Researcher: The target is an addiction module antitoxin from Pseudomonadota.

Target sequence: MSVRLSKPDLDSLTGVDEVISRGDRTAYLGLIQRIIADPWGETAETVIKLYRRRVETDDPEFHAAPQYEAAYRLVQALRELR

Starting minibinder: NRRRRRRVLIRIVRILAELIGGDSEEMEEDYEEFLEELEEIMENPDEEEQVEQIQELLQEFVEKVEEHQ

Predicted structure:
């Protein structure tokens, strides 16, 4: 039982990647709220980096993970608001 | 450009609904409430205050959708 060792870090690339790929609903909502609160913050920048990396590598697994594109589109739309 | 900003906000809400998921009837009620509050916010001539009100509106929308789950 090592709950403390699995705590997601939404300020890291690995932590955001884990939330988008295998996070539960509570983790997704936490990510969304952080993006809404600061669309130019580190969490939102990480979402952009993850999406771009997957698109650039032409990874076959990317086609089965639409959550990356949806999170990216949310960041873009929030930034257009300002 | 109030029309453009309004359109962007509506798109954001639809993206959020897609990401969060939920009952479509409850989502329609939340969406209608969102639009009513948006119309009031868009009448605010203070652009900086309007942006703050929009961020609060989006957070409230997420909380309402979460409540239905």
């Amino acid at each position: 039982m090592s709950v403390r060792l699995s705590k997601p870090d939404l300020d890291s690339l690995t932590g955001v990647d884990e939330v988008i790929s295998r996070g539960d609903r509570t983790a997704y909502l936490g990510l969304i709220q952080r993006i809404i609160a600061d669309p130019w913050g580190e969490t939102a920048e990480t979402v952009i980096k993850l999406y771009r990396r997957r698109v650039e590598t032409d990874d076959p697994e990317f086609h089965a993970a639409p959550q990356y594109e949806a999170a990216y589109r949310l960041v873009q739309a929030l930034r257009e608001l300002r | 450009n109030r029309r453009r900003r309004r359109r962007v906000l509506i798109r954001i809400v639809r993206i959020l609904a897609e990401l969060i998921g939920g009952d479509s009837e409850e989502m329609e009620e939340d969406y209608e409430e969102f639009l009513e509050e948006l119309e009031e916010i868009m009448e605010n001539p203070d652009e900086e205050e309007q942006v703050e009100q929009i961020q609060e509106l989006l957070q409230e929308f997420v909380e309402k959708v979460e409540e239905h789950q």

All structures and binding effects here are computed predictions, not measurements.

What do L9I and I15L, both in the binder's first helix, do?

Modeller: Predicted binding is about the same, so the starting design stays as the template. Binder position 9 rests against target L81 with either side chain. L15 keeps the contact with target R73 but gives up L74. Both edits preserve size and hydrophobicity, which may be why they are tolerated.

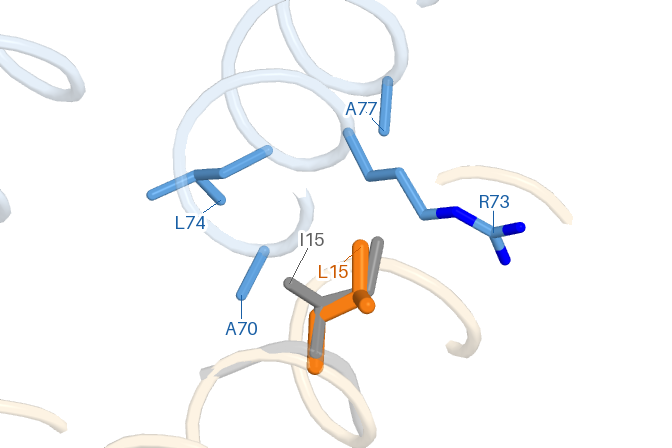
I15L beside target A70, R73, L74 and A77, with the old side chain gray, the new one orange and target residues blue. The close-ups each come from a single predicted structure, whose polar contacts are dashed; the text counts only contacts that most of the models share.

Researcher: What about G21L in a loop, with L58N and E66P in the third helix?

Modeller: This variant is predicted to bind more weakly and is dropped. In the template, G21 grazes target R25, L58 meets target I36 and E66 meets target L29. The variant cannot be placed reliably, so its contacts are unknown. Asparagine may spoil a hydrophobic contact and proline may disrupt the helix, but neither effect is isolated.

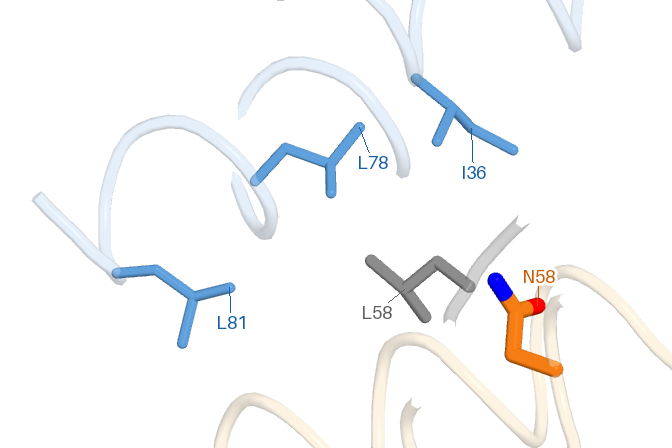
L58N with target I36, L78 and L81.

Researcher: And I15V, L16V and I54L together?

Modeller: Predicted binding hardly changes, and the template stands. In the first helix, V15 holds target L74 but loses R73, while V16 only brushes the L74 that leucine packs against. Binder position 54 stays marginal, and binder V51 gains target L81. Shorter hydrophobic side chains seem acceptable at 15 and 16.

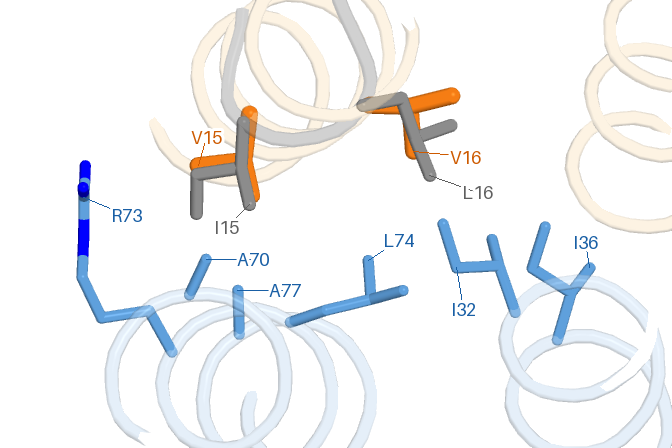
I15V and L16V with target I32, R73 and L74.

Researcher: How does I12V with V51L fare?

Modeller: There is no clear predicted gain or loss, so neither is kept. The smaller V12 retains target A77 and L78 but no longer reaches L81. From the third helix, L51 adds target L81 to its R82 contact, so the edits might offset each other.

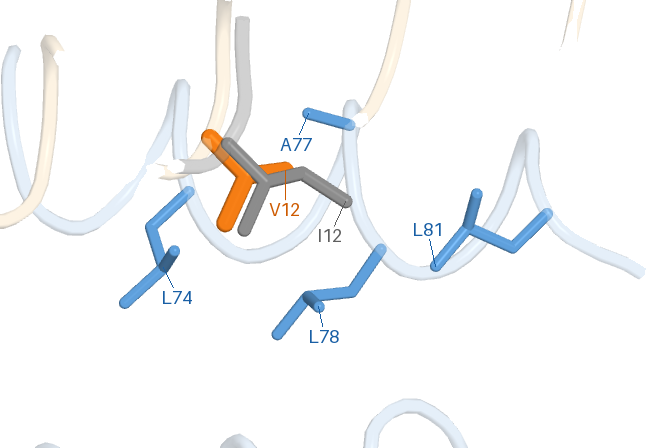
I12V with target A77, L78 and L81.

Researcher: What happens with two aromatics in the first helix, L16Y and L19F?

Modeller: Predicted binding is weaker, and the template stays. Y16 loses leucine's contact with target L74, and F19 trades target I32 and A70 for Y28. Binder I12 also comes off target L78. The rings may be too bulky for this hydrophobic patch, though this variant cannot separate them.

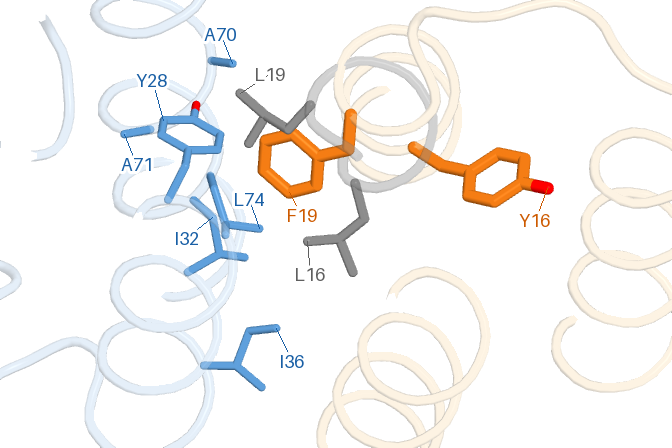
L16Y and L19F with target Y28, I32, A70 and L74.

Researcher: What about I20V, Q59M and V62I?

Modeller: The variant is expected to bind much like the template and is set aside. V20 keeps the backbone hydrogen bond to target R25 and packing on L29, but loses I32. In the third helix, M59 adds target Q33 to I36, and I62 adds target L29 and I32 to Q33. That broader packing brings no net predicted benefit.

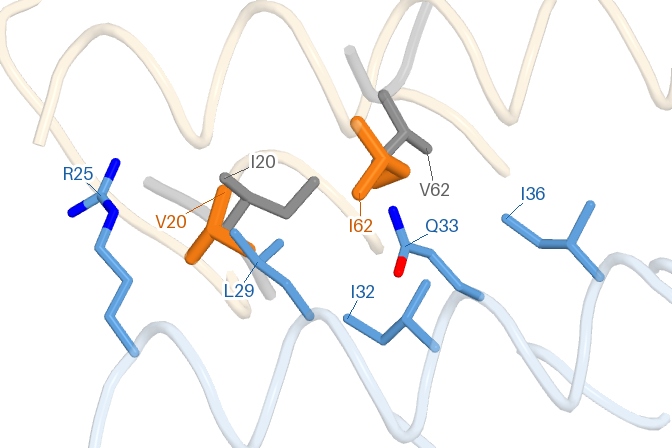
I20V and V62I with target R25, L29, I32 and Q33.

Researcher: And I20N paired with I54L?

Modeller: Predicted binding stays level, leaving the template in place. N20 hydrogen-bonds to target R25 but gives up isoleucine's packing on target L29 and I32. L54 has no lasting contact. Target L74 shifts from binder I15 and L16 to I12. A neutral polar residue appears tolerable at 20, perhaps because it still engages the arginine.

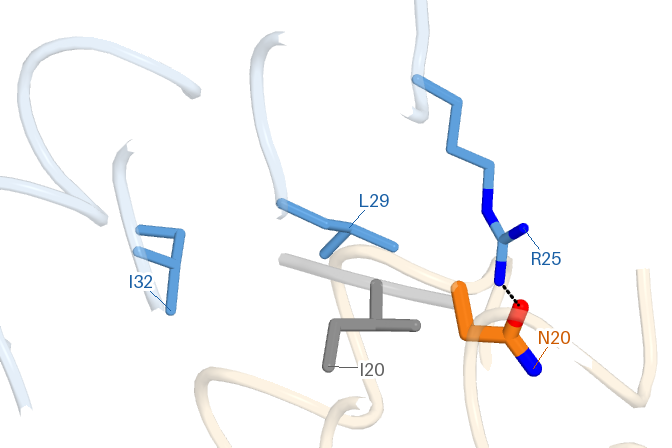
I20N with target R25, L29 and I32.

Researcher: What comes of V51A, Q59M and Q69M?

Modeller: Predicted binding is essentially unchanged, and none carries forward. A51 loses valine's contact with target R82, M59 lies against target I36 as glutamine does, and the terminal M69 touches target L29 as well as R25. These contacts may matter little, or the changes may cancel.

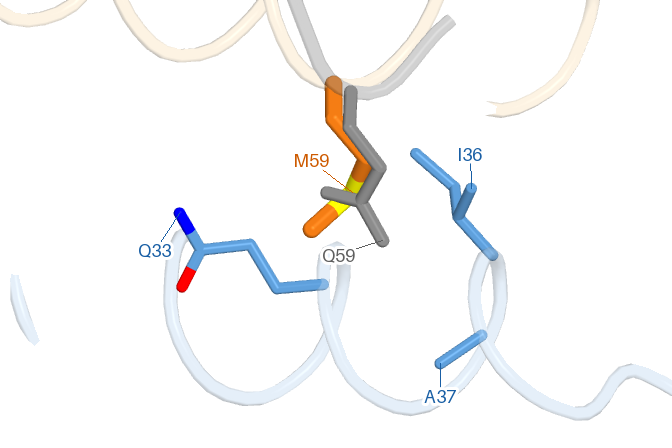
Q59M with target Q33, I36 and A37.

Researcher: How does L19F do alongside Q59R?

Modeller: It is predicted to bind about as well as the template, which stays. F19 leaves target I32 and A70 for Y28, P66 and Q67. R59 moves from target I36 to Q33, making a backbone hydrogen bond. This hints that L16Y drives the earlier aromatic pair's predicted loss, although R59 could be compensating here.

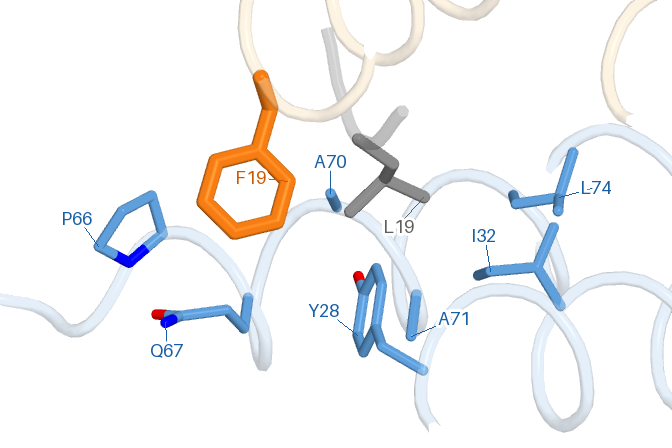
L19F with target Y28, I32, P66, Q67 and A70.

Researcher: What about V8I, L19Q and I54V?

Modeller: This variant is predicted to bind more tightly, and all three edits enter the template. Q19 gives up target I32, keeps A70, and both packs against and hydrogen-bonds to Y28. Binder I20 also gains that tyrosine. I8 covers target A77, E80 and L81 just as valine does, and V54 remains peripheral. An amide suits tyrosine's polar hydroxyl, making Q19 a plausible contributor, but the larger I8 could also help.

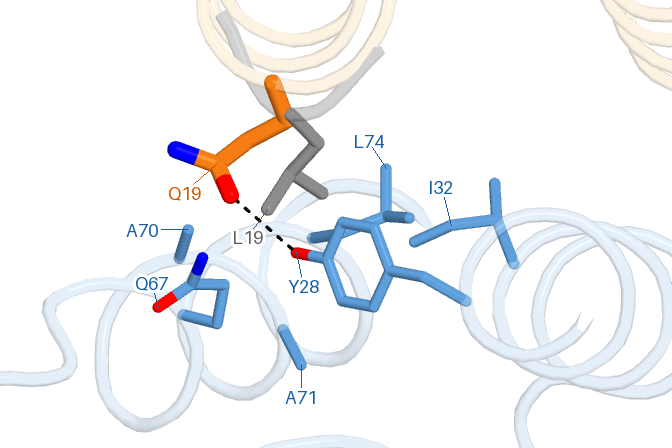
L19Q with target Y28, I32 and A70.

Researcher: What does V62I do by itself?

Modeller: It makes no real difference to predicted binding, so valine stays. I62 adds target I36 to the existing L29 and Q33 contacts, while binder I12 loses target L81. The extra carbon seems to fit without offering an advantage.

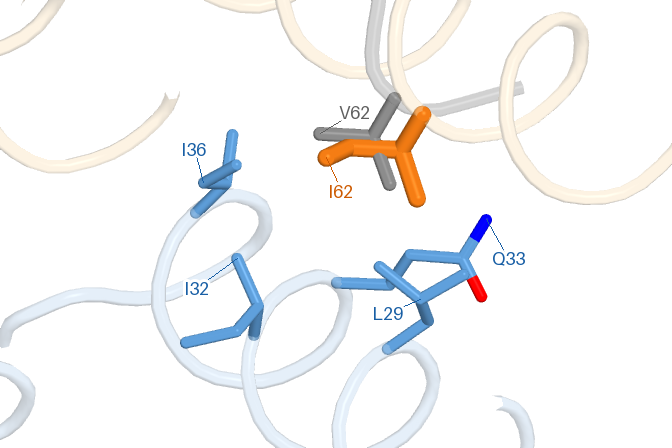
V62I with target L29, Q33 and I36.

Researcher: And R4Y, L9E and E66D?

Modeller: They give a large predicted loss and are discarded. In the template, R4 skims target E80, L9 sits against target L81, and E66 packs on target L29 while hydrogen-bonding to Q33. No dependable arrangement emerges for the variant. A charge beside L81 could be costly, and aspartate may be too short to replace glutamate, but the blame cannot be assigned.

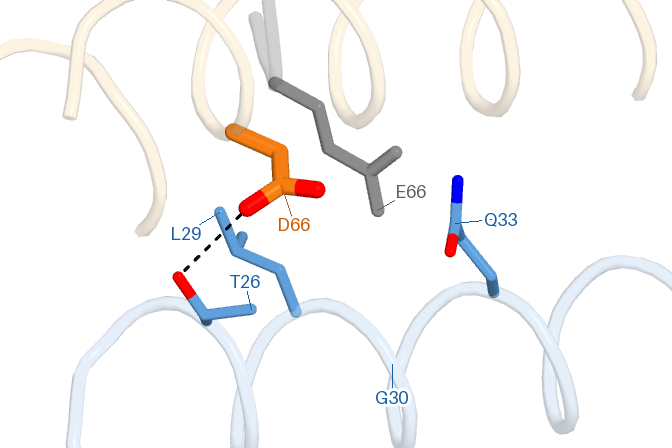
E66D with target T26, L29 and Q33.

Researcher: How about V51I with Q69F?

Modeller: This is expected to be a weaker binder, so the template holds. Position 51 goes from grazing target L81 to packing on R82. At the binder's end, F69 exchanges a hydrogen bond to target T26 for packing on R25 and L29. Losing that bond may outweigh the new packing, though V51I could share responsibility.

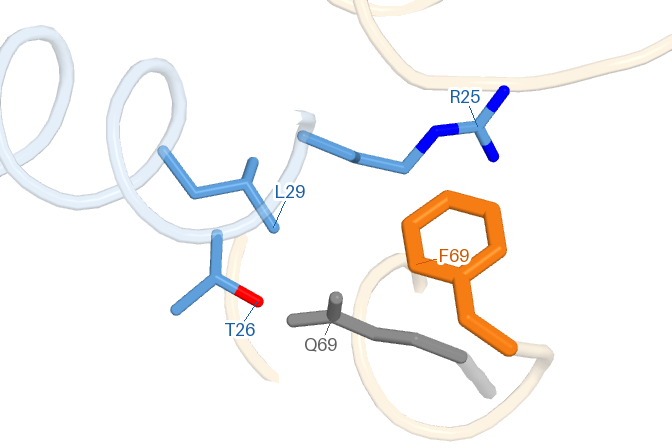
Q69F with target R25, T26 and L29.

Researcher: What happens with I20E and L58E?

Modeller: The variant is predicted to bind far more weakly and is discarded. Template I20 makes a backbone hydrogen bond to target R25 and packs on Y28 and L29, while binder L58 covers target I36. The variant has no trustworthy placement. Burying negative charges against these hydrophobic surfaces is a likely cost, but neither edit is isolated.

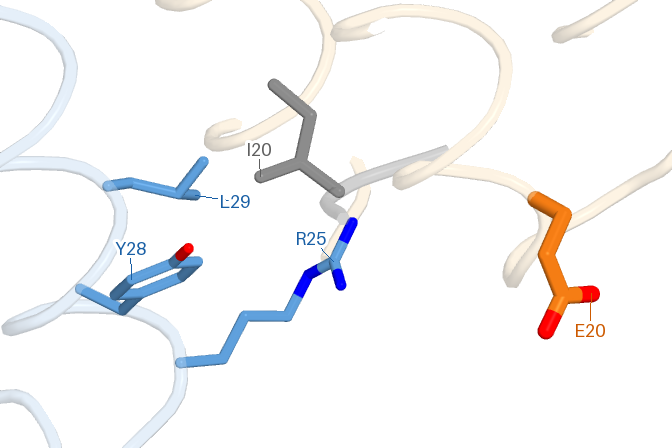
I20E, laid onto the template's pose, with target R25, Y28 and L29.

Researcher: What does Q55R do in the third helix?

Modeller: Predicted binding is weaker, and glutamine is retained. Q55 hydrogen-bonds to the backbone of target I36, whereas arginine only skirts target I36, A37 and P39. Binder Q59 also loses its contact with target I36. Glutamine's amide probably has a reach and geometry that the longer, charged side chain cannot reproduce.

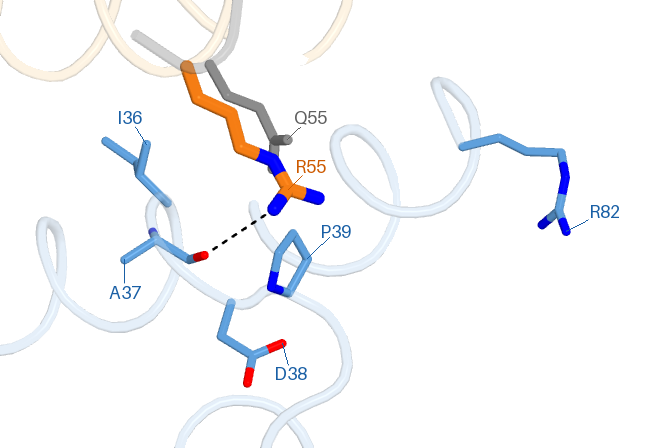
Q55R with target I36, A37 and P39.

Researcher: What about D23Q in the loop, with E66L?

Modeller: They bring a predicted gain, and both join the template. L66 gives up the hydrogen bond to target Q33 but packs on T26 as well as L29. Position 23 has no persistent contact before or after. Elsewhere, binder V51 gains target R82, while I12 loses target L81 and I20 loses target Y28. Leucine plausibly suits the surface around L29 better than glutamate, though removing the charge at 23 may count too.

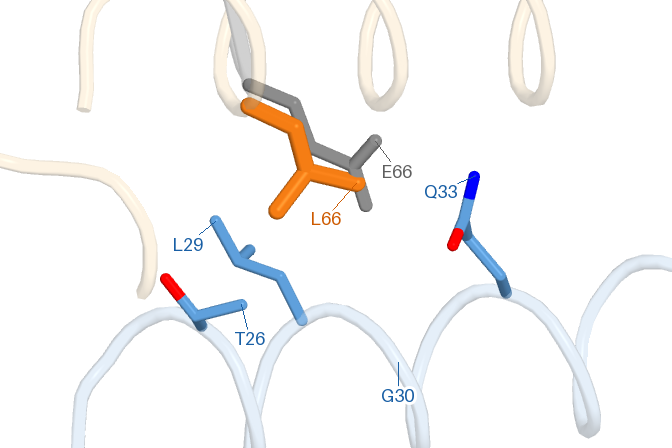
E66L with target T26, L29 and Q33.

Researcher: And L66G alone?

Modeller: The variant is predicted to bind more weakly, so leucine stays. Packing on target T26 and L29 dwindles to glancing contact with R25 and L29, and binder V62 loses L29 too. This suggests the leucine side chain is useful, although glycine may also loosen the helix.

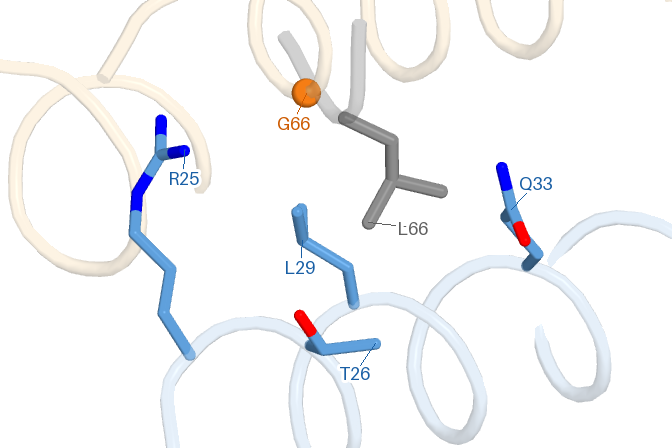
L66G with target R25, T26 and L29.

Researcher: What does L16Y do on its own?

Modeller: Predicted binding is far weaker, and the edit is rejected. L16 only lightly touches target I32 and L74, whereas tyrosine packs against I32 and I36. Those added contacts do not explain the loss. The bulky ring or its hydroxyl may fit poorly between the helices, consistent with the earlier variant containing L16Y.

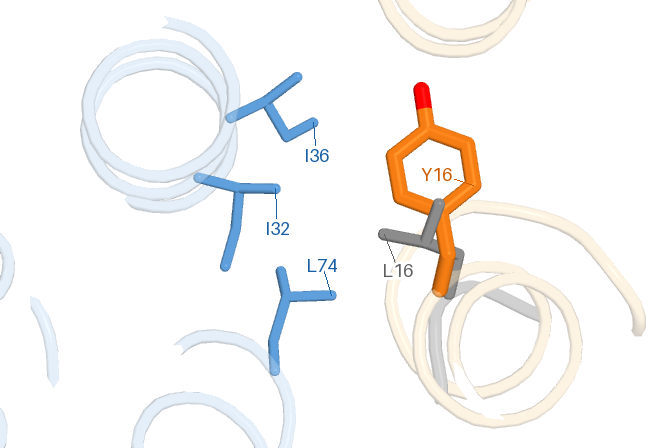
L16Y with target I32, I36 and L74.

Researcher: How about M27E in the second helix?

Modeller: Predicted binding is stronger, and this becomes the template. Methionine has no stable target contact, but glutamate forms a salt bridge with target R25. Binder Q23 also settles against that arginine, Q69 shifts from it to target L29, and Q59 loses a hydrogen bond to the backbone of target Q33. The predicted gain belongs to this single edit, most likely through charge pairing.

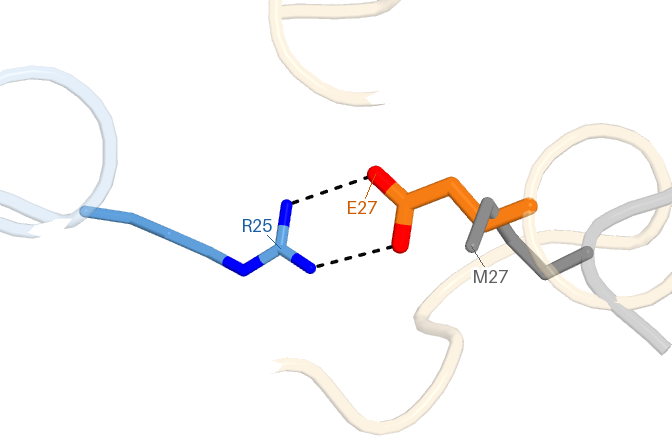
M27E with target R25.

Researcher: Which design is best overall?

Modeller: The one carrying V8I, L19Q, D23Q, M27E, I54V and E66L, which is predicted to bind far more tightly than the start, with a confidently modelled interface.

Its sequence: NRRRRRRILIRIVRILAEQIGGQSEEEEEDYEEFLEELEEIMENPDEEEQVEQVQELLQEFVEKVLEHQ

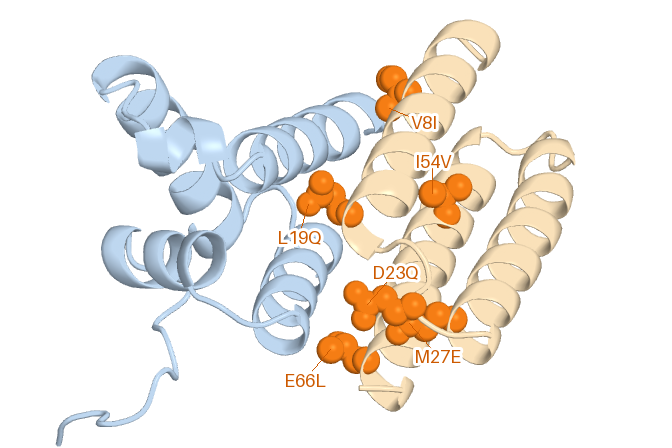
The final complex, with the target pale blue, the binder pale orange and side chains that differ from the start as orange spheres.

Researcher: What does this target want from a binder?

Modeller: The predictions favor two hydrophobic helix faces with well-placed polar partners. On the first helix, binder I8, L9, I12 and I15 cover target L74, A77, L78 and L81, while I20 meets target L29. On the third, binder L58 covers target I36, V62 meets target Q33, and L66 sits on target T26 and L29. Swaps among similar aliphatic side chains mostly leave predicted binding unchanged.

For polar contacts, the predictions favor glutamine at 19 for target Y28, glutamine at 55 for the backbone of target I36, and glutamate at 27 for target R25. Binder R11 keeps its salt bridge with target E80.

They argue against tyrosine at 16, arginine at 55 and glycine at 66. Less certainly, because those edits come in combinations, they also disfavor acidic residues at 9 and 20, polar or charged ones at 58, proline or aspartate at 66, and phenylalanine at 69.